Designing an antibody against a resolvase helix-turn-helix domain

The target is a resolvase HTH domain-containing protein from the Parcubacteria group, possibly just one domain of it. The binder is an antibody Fv, and its site is a cluster of helices and their connecting loops.

Target sequence: MSKLTKVISADLKRQILERVKEGIPISQIAQEHGISNRTIYGWLSKGATAQPTWLEYNRLKRENQALKELVGALTYEKSITQKKN

Starting antibody: VH: QVQLQESGPGLVKPSETLSLTCAVSGYSISSFLGWGWIRQPPGKGLEWIGSIFSGGITYYNPSLKSRVTISVDTSKNQFSLKLSSVTAADTAVYYCAGVDLEKISFSNWGQGTLVTVSS VL: QSVLTQPPSVSAAPGQKVTISCSGSSSNIGLNDVSWYQQLPGTAPKLLIYDNSKRPSGIPDRFSGSKSGTSATLGITGLQTGDEADYYCGTGPDPNSGVFGGGTKLEIK

Folding the sequences together gives this model.
């Protein structure tokens, strides 16, 4: 069976990943299901790449703080302008 | 530009635990597919010890499985090897290596560190 | 004992061509992509070929790989004295993949 032609349901994918977590070798699971071990390794990596890396998390956190400071400054400036009126 | 560097004691007494750390720089350890430890006794071939993948999934060489622990410390960008109850047969150069998703192979290697087990 | 079998050594003259074989089974080479590693004397191994025949950046095209059935082959043309090294095949980073072959020493006369 071609490694590229098999369509895997979300339920089957979850069952396969549970077997990986149990310690069954990825090559063995791939053979049993007639799929490429690259497919299973790809699923594992998506968990890692779906979450921000530590570096990306810190960058986003700094951006969020900078935006909050900007909003605070604009809010204060608006308050002063309204008093002037 | 990912670089790996093994560290740990070069001499370990029989029956003790061999403990090594691999420092990863230039790349986040959690962004690679996985990491492995490989050893090479003097004058002999490469022997895979084990690998650790995303989610803490580990595989160990069956001949070593009862004595091996591999773990990751993401806060230090490091992963480690512990091999318990060592004998002279565990004398080897120990390599750490990274598993690249695109290649699904040990694509990046440390320089290796010799560990001698001797009284 | 390695699950993947390689000849212990091969030799050839500079400028010549050599092939290094890697024999496995339907459960390893038959189902999994093959990698090759070069280990120059006194150095760490380096990935030479992955996905049966692909070269990482920096590996010259005189290094080639192929897979047929349960066997894989590393080919090296235009041999140079700097190619004198140990060569290992492997099929993946998990135990059923046949992680490393026994190694082949290439000697250049």

At the outset, several antibody loops surround the target's Tyr41, with charged Arg38 on the same helix and the Ile24–Pro25 loop nearby. Antibody residues are marked heavy or light and numbered sequentially along each chain; all others are the target's. Each variant is compared with the parent, the best design so far. Nothing here is measured: structures and outcomes alike are computed predictions.

1. Is heavy Phe53→Ser a good idea or a bad idea for binding? A bad idea; predicted binding drops sharply. This CDR-H2 phenylalanine lies against Tyr41, and with serine the model cannot place the antibody reliably. A small polar side chain probably cannot replace the ring's broad contact.

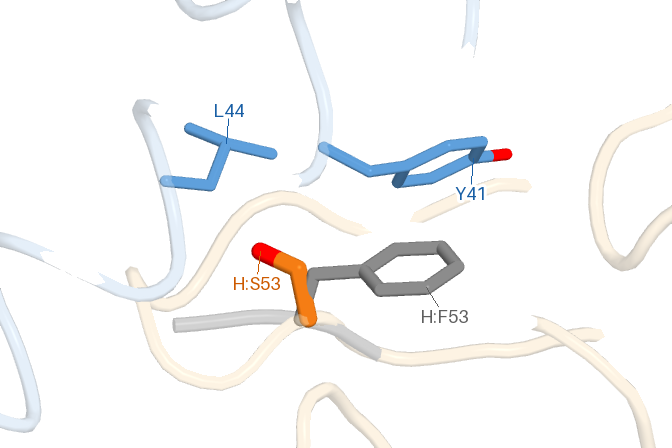
Heavy Phe53→Ser near Tyr41 and Leu44, with the old side chain gray, the new one orange and target residues blue. In every panel, a dashed line is a polar contact in that particular model; the text counts only contacts that most of the models share.

2. What would you expect light Leu31→Tyr/Asp94→Phe to do to binding? Probably weaken it greatly. In CDR-L1, light Leu31 touches Gln31 and bonds to Lys3 through its backbone; in CDR-L3, light Asp94 hydrogen-bonds to Ser27 and Tyr41. No dependable complex emerges. Phenylalanine cannot make aspartate's side-chain bonds, though either change could be responsible.

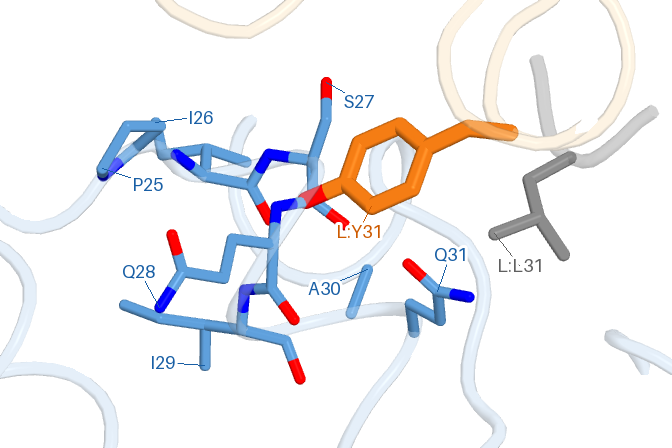
Light Leu31→Tyr beside the target's Pro25 to Gln31 stretch.

3. Should I expect heavy Ile57→Val to boost binding? No, expect little change. In CDR-H2, isoleucine reaches Val20, Lys21 and Leu44, while the shorter valine keeps only Val20. The antibody shifts, bringing heavy Ile52 and Ser54 against Trp54 and heavy Phe53 against Leu44, which may offset the loss. The parent stays.

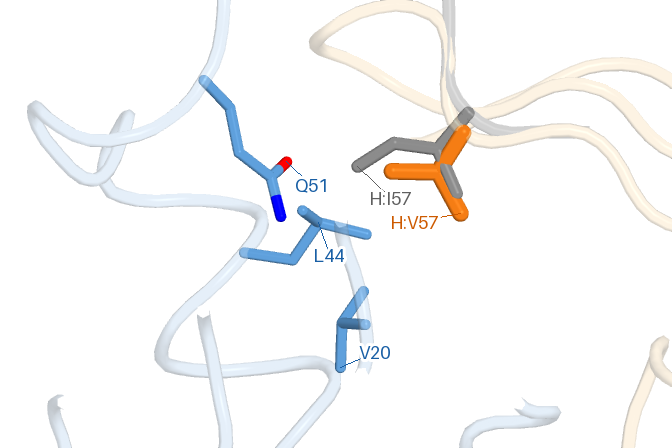
Heavy Ile57→Val with Val20, Leu44 and Gln51.

4. Heavy Phe53→Gln: good idea or bad? Bad; modelled binding falls steeply, and no trustworthy pose remains. Glutamine is longer than serine but fares similarly, suggesting that Tyr41 needs a flat, nonpolar partner here and that length alone is insufficient.

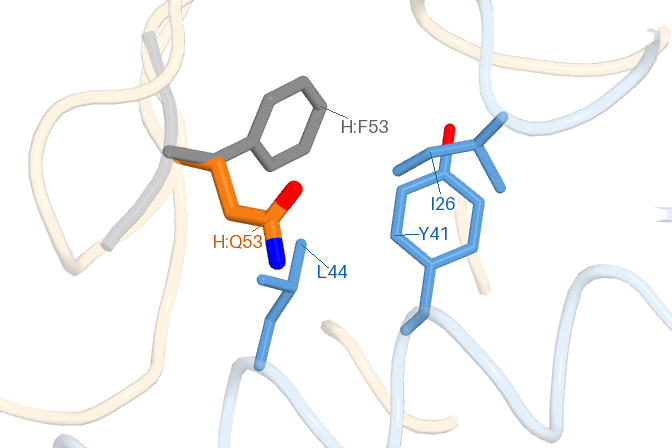
Heavy Phe53→Gln with Ile26, Tyr41 and Leu44.

5. What is light Asp94→Tyr likely to do to binding? Probably weaken it severely. The model loses a clear placement with this change alone. Tyrosine can hydrogen-bond, but its long, uncharged side chain seems a poor substitute for a compact carboxylate bridging Ser27 and Tyr41.

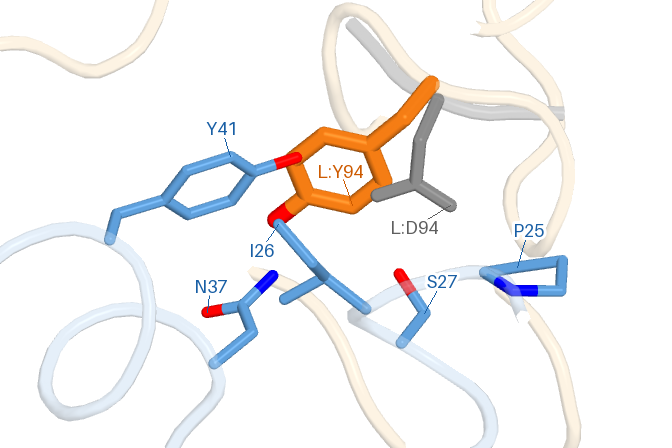
Light Asp94→Tyr near Ser27, Asn37 and Tyr41.

6. Should I expect heavy Leu101→Phe/light Ser97→Ala to boost binding? Yes, a boost is likely, and this variant becomes the parent. In CDR-H3, phenylalanine rests on Ser45 as leucine does, perhaps covering more of the helix. In CDR-L3, alanine only grazes Ser27 and Asn37, like serine before it. The pose shifts, and the backbone of light Leu31 gains a hydrogen bond to Ser36. Neither change can be credited alone.

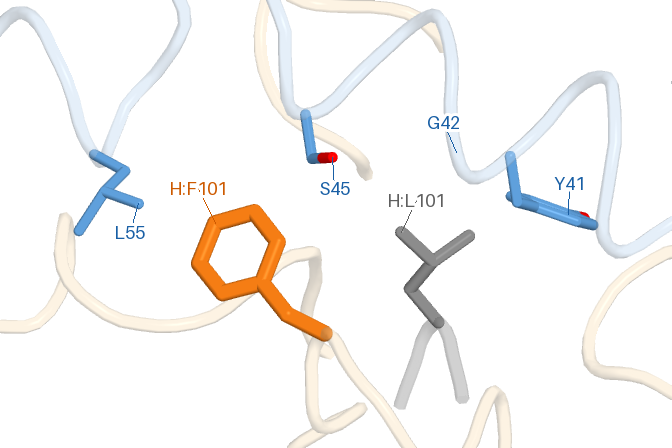
Heavy Leu101→Phe with Tyr41, Gly42, Ser45 and Leu55.

7. Is heavy Tyr59→Gly a good or bad idea? A bad one; computed binding plunges. This CDR-H2 tyrosine covers Ile24, Pro25 and Ile26 and hydrogen-bonds to the backbones of both isoleucines. Glycine has no side chain for either job, which probably explains why no convincing complex forms.

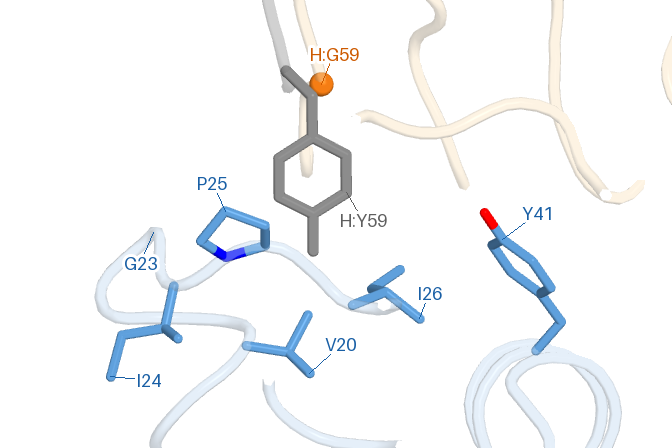
Heavy Tyr59→Gly beside Ile24, Pro25 and Ile26.

8. What would you expect from heavy Ser30→Gly? Probably almost no effect on binding, so the parent is kept. The CDR-H1 serine sits against Trp54, whereas glycine merely brushes Ala50, Gln51 and Trp54. That small contact appears to contribute little.

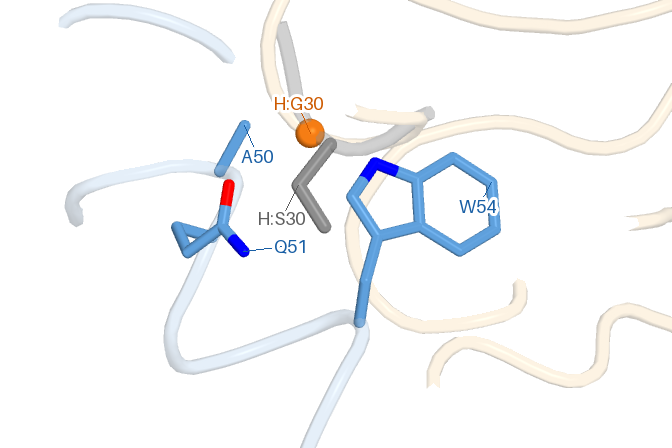
Heavy Ser30→Gly with Ala50, Gln51 and Trp54.

9. Should I expect light Asn32→Gln to strengthen binding? No, expect a large decline. The CDR-L1 asparagine touches Asn37 and hydrogen-bonds to its backbone. Glutamine still touches and bonds to Asn37, but no longer to its backbone. Light Leu31 also loses Ile35 and Ser36, and light Thr91 loses its bond to Asn37. One extra methylene apparently disrupts a closely spaced network.

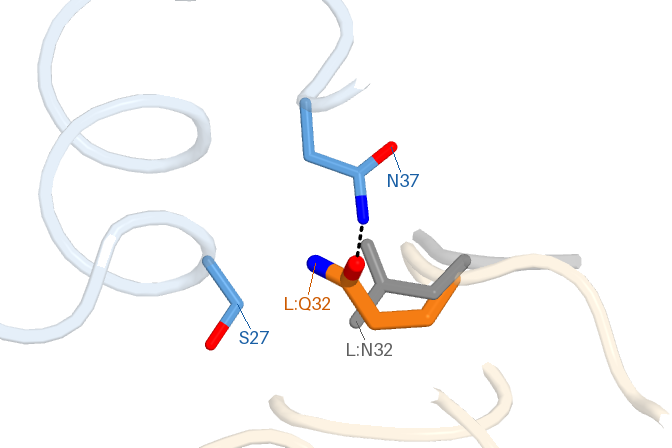
Light Asn32→Gln with Ser27 and Asn37.

10. Light Asn32→Tyr: good idea or bad? Bad; predicted binding drops heavily. A bulky ring replaces the short amide at Asn37, and the model finds no reliable arrangement. Together with the glutamine result, this suggests little room for anything longer than asparagine.

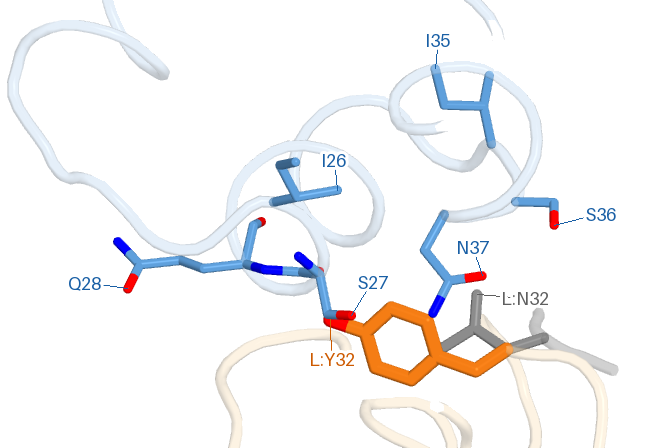
Light Asn32→Tyr near Ser27, Ser36 and Asn37.

11. What should light Asp94→Thr do to binding? Probably weaken it greatly. In this parent, aspartate bonds to Tyr41 and to both the backbone and side chain of Ser27. Threonine is small and polar, yet leaves the pose uncertain. Avoiding bulk is therefore not enough; the carboxylate's shape or charge seems to matter.

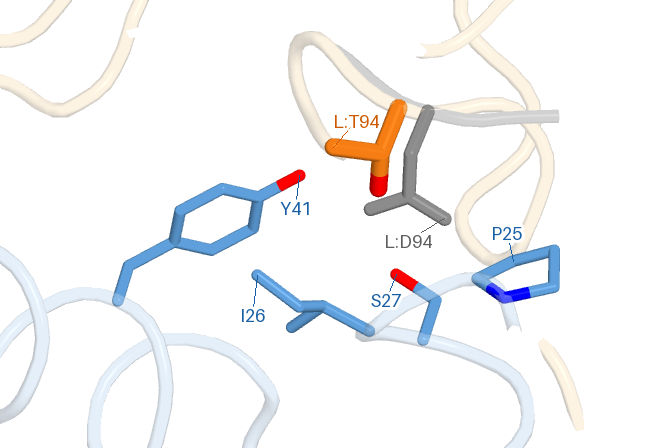
Light Asp94→Thr with Pro25, Ile26, Ser27 and Tyr41.

12. Should I expect a boost from heavy Ile104→Phe? No, expect binding to decline. The CDR-H3 isoleucine contacts Tyr41, and phenylalanine extends to Asn37 and Arg38 as well. However, heavy Tyr59 loses its packing against Ile24, and light Leu31 and Thr91 lose backbone bonds to Ser36 and Asn37. The ring may gain its contacts by displacing more useful ones.

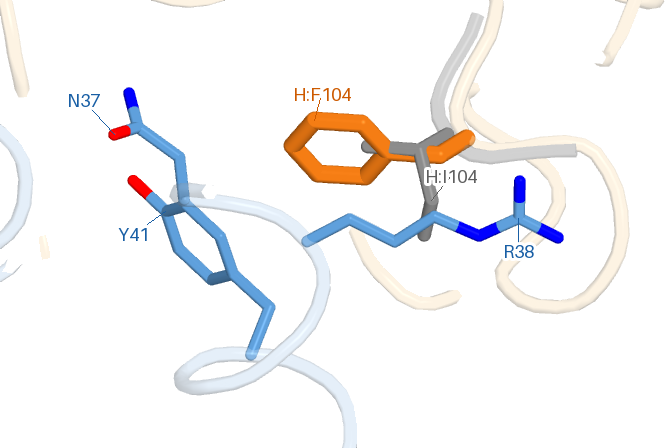
Heavy Ile104→Phe with Asn37, Arg38 and Tyr41.

13. Is heavy Phe101→Tyr/light Ser27→Arg a good or bad idea? Neither, really; modelled binding holds steady, and the parent remains. Tyrosine keeps the contact with Ser45. In CDR-L1, serine simply touches Gln31, while arginine adds hydrogen bonds to it, as does the backbone of light Asn96. These bonds may only replace ones to water, or the two changes may cancel.

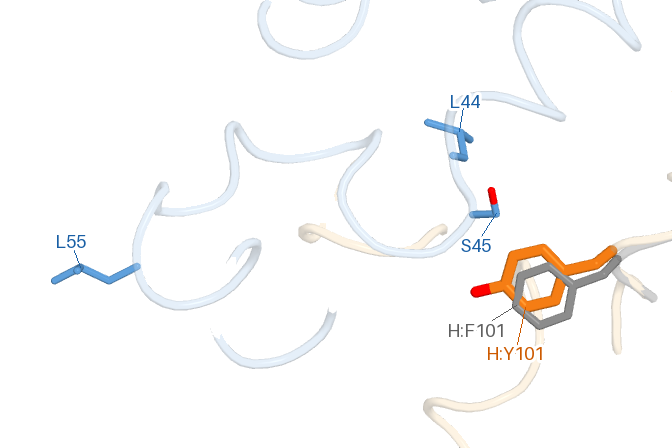
Heavy Phe101→Tyr with Leu44, Ser45 and Leu55.

14. What would you expect of heavy Ser30→Tyr/Ile104→Gln? Probably much weaker binding. The parent's contacts here are with Trp54 and Tyr41, respectively, and the variant has no dependable pose. Tyrosine might crowd Trp54, or polar glutamine might suit Tyr41 poorly; the pair cannot tell us which.

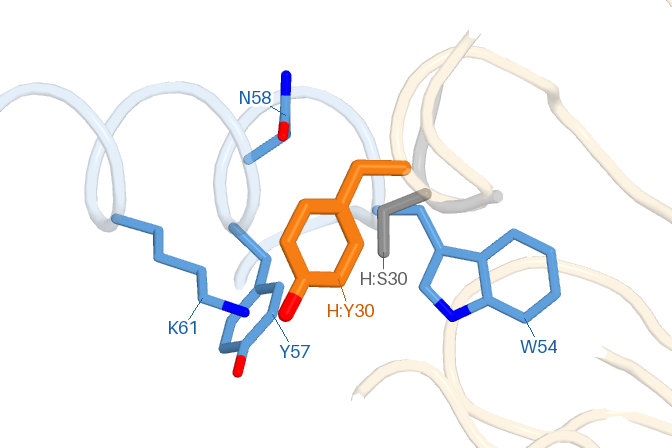
Heavy Ser30→Tyr with Trp54, Tyr57, Asn58 and Lys61.

15. Should I expect light Pro93→Met to boost binding? Yes, a boost is likely, and this variant is the new parent. Methionine preserves the CDR-L3 proline's packing on Tyr41 and adds a backbone hydrogen bond to it, as does neighbouring light Asp94. Removing proline's ring frees a backbone NH and may let the loop settle closer. Heavy Phe53 gains Leu44 and heavy Ile104 gains Arg38, apparently outweighing the loss of light Leu31's bond to Ser36 and light Asp51's salt bridge to Arg38.

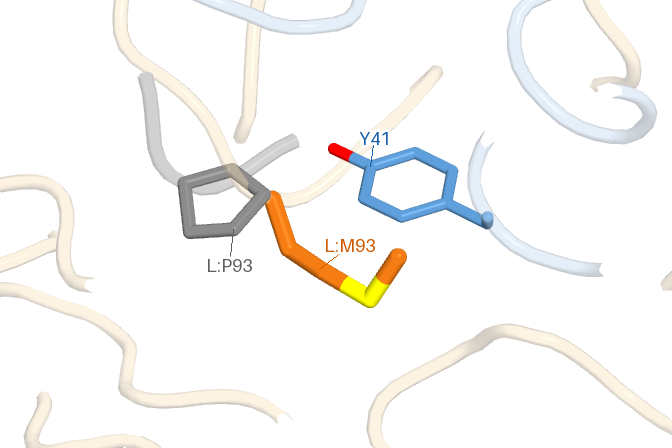
Light Pro93→Met beside Tyr41.

16. Heavy Gly34→Ser/Phe101→Ser: good idea or bad? Bad; predicted binding drops. The CDR-H1 glycine just skims Trp54, and its replacement makes no lasting contact. Serine at heavy 101 hardly reaches Ser45. Heavy Phe53 trades Leu44 for Ile26, and light Asp94 loses its backbone bond to Tyr41. Reduced cover over Ser45 is a plausible cause, though the changes are not separated.

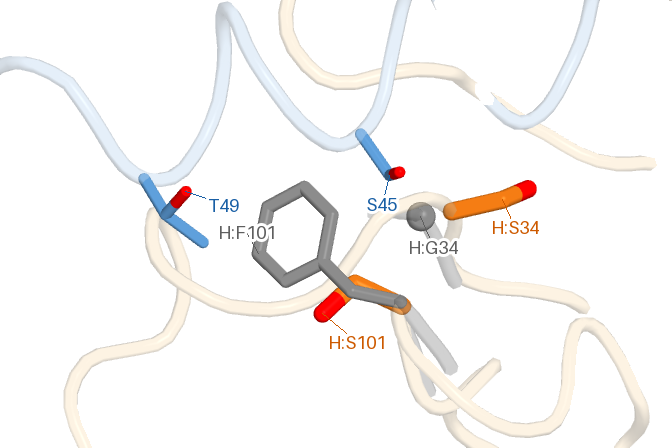
Heavy Gly34→Ser/Phe101→Ser with Ser45 and Thr49.

17. What is heavy Phe32→Val/light Asp94→Phe likely to do to binding? Probably weaken it sharply, as the model settles on no clear pose. Heavy Phe32 in CDR-H1 only brushes Trp54, whereas light Asp94 makes several bonds to Ser27 and Tyr41. The earlier single changes make the aspartate the likelier cause, without clearing the valine.

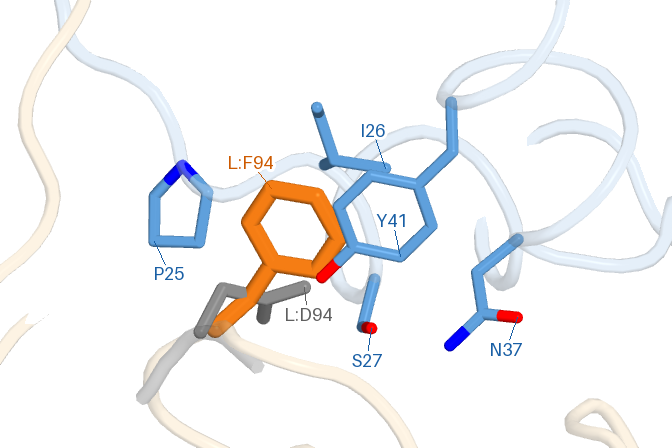
Light Asp94→Phe near Ser27, Asn37 and Tyr41.

The best design is variant 15, carrying heavy Leu101→Phe/light Pro93→Met/light Ser97→Ala. It is predicted to bind far better than the start, with moderate confidence in the modelled interface.

Final antibody: VH: QVQLQESGPGLVKPSETLSLTCAVSGYSISSFLGWGWIRQPPGKGLEWIGSIFSGGITYYNPSLKSRVTISVDTSKNQFSLKLSSVTAADTAVYYCAGVDFEKISFSNWGQGTLVTVSS VL: QSVLTQPPSVSAAPGQKVTISCSGSSSNIGLNDVSWYQQLPGTAPKLLIYDNSKRPSGIPDRFSGSKSGTSATLGITGLQTGDEADYYCGTGMDPNAGVFGGGTKLEIK

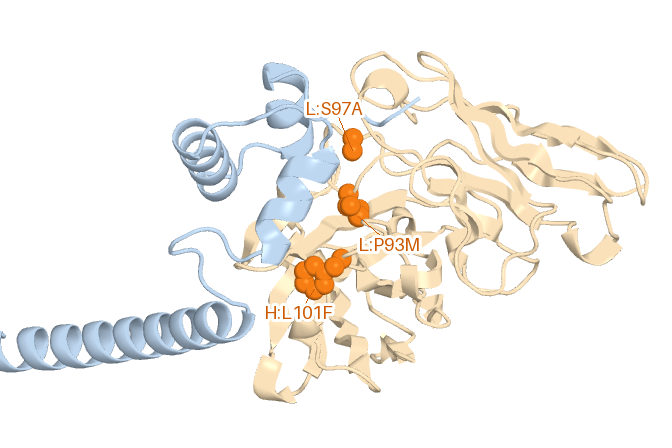
The whole final complex, with the target pale blue, the antibody pale orange and the changed side chains as orange spheres.

So what does this target want? The predictions favor enclosing Tyr41 with nonpolar side chains: an aromatic ring at heavy 53, isoleucine rather than phenylalanine at heavy 104, and methionine rather than proline at light 93. They also favor tyrosine at heavy 59 to grip the Ile24–Ile26 stretch and, less certainly, an aromatic residue at heavy 101 over Ser45.

The favored polar contacts are short and precise: light Asp94 to Ser27 and Tyr41, and light Asn32 to the backbone of Asn37. Light Asp33 supplies a salt bridge to Arg38, though it is never varied. Heavy 30 and 57 tolerate smaller residues with no predicted gain. The models argue against replacing light Asp94, lengthening light Asn32, stripping the rings from heavy 53 or 59, and adding contacts at the expense of those around Ser36 and Asn37 without a compensating gain at Tyr41.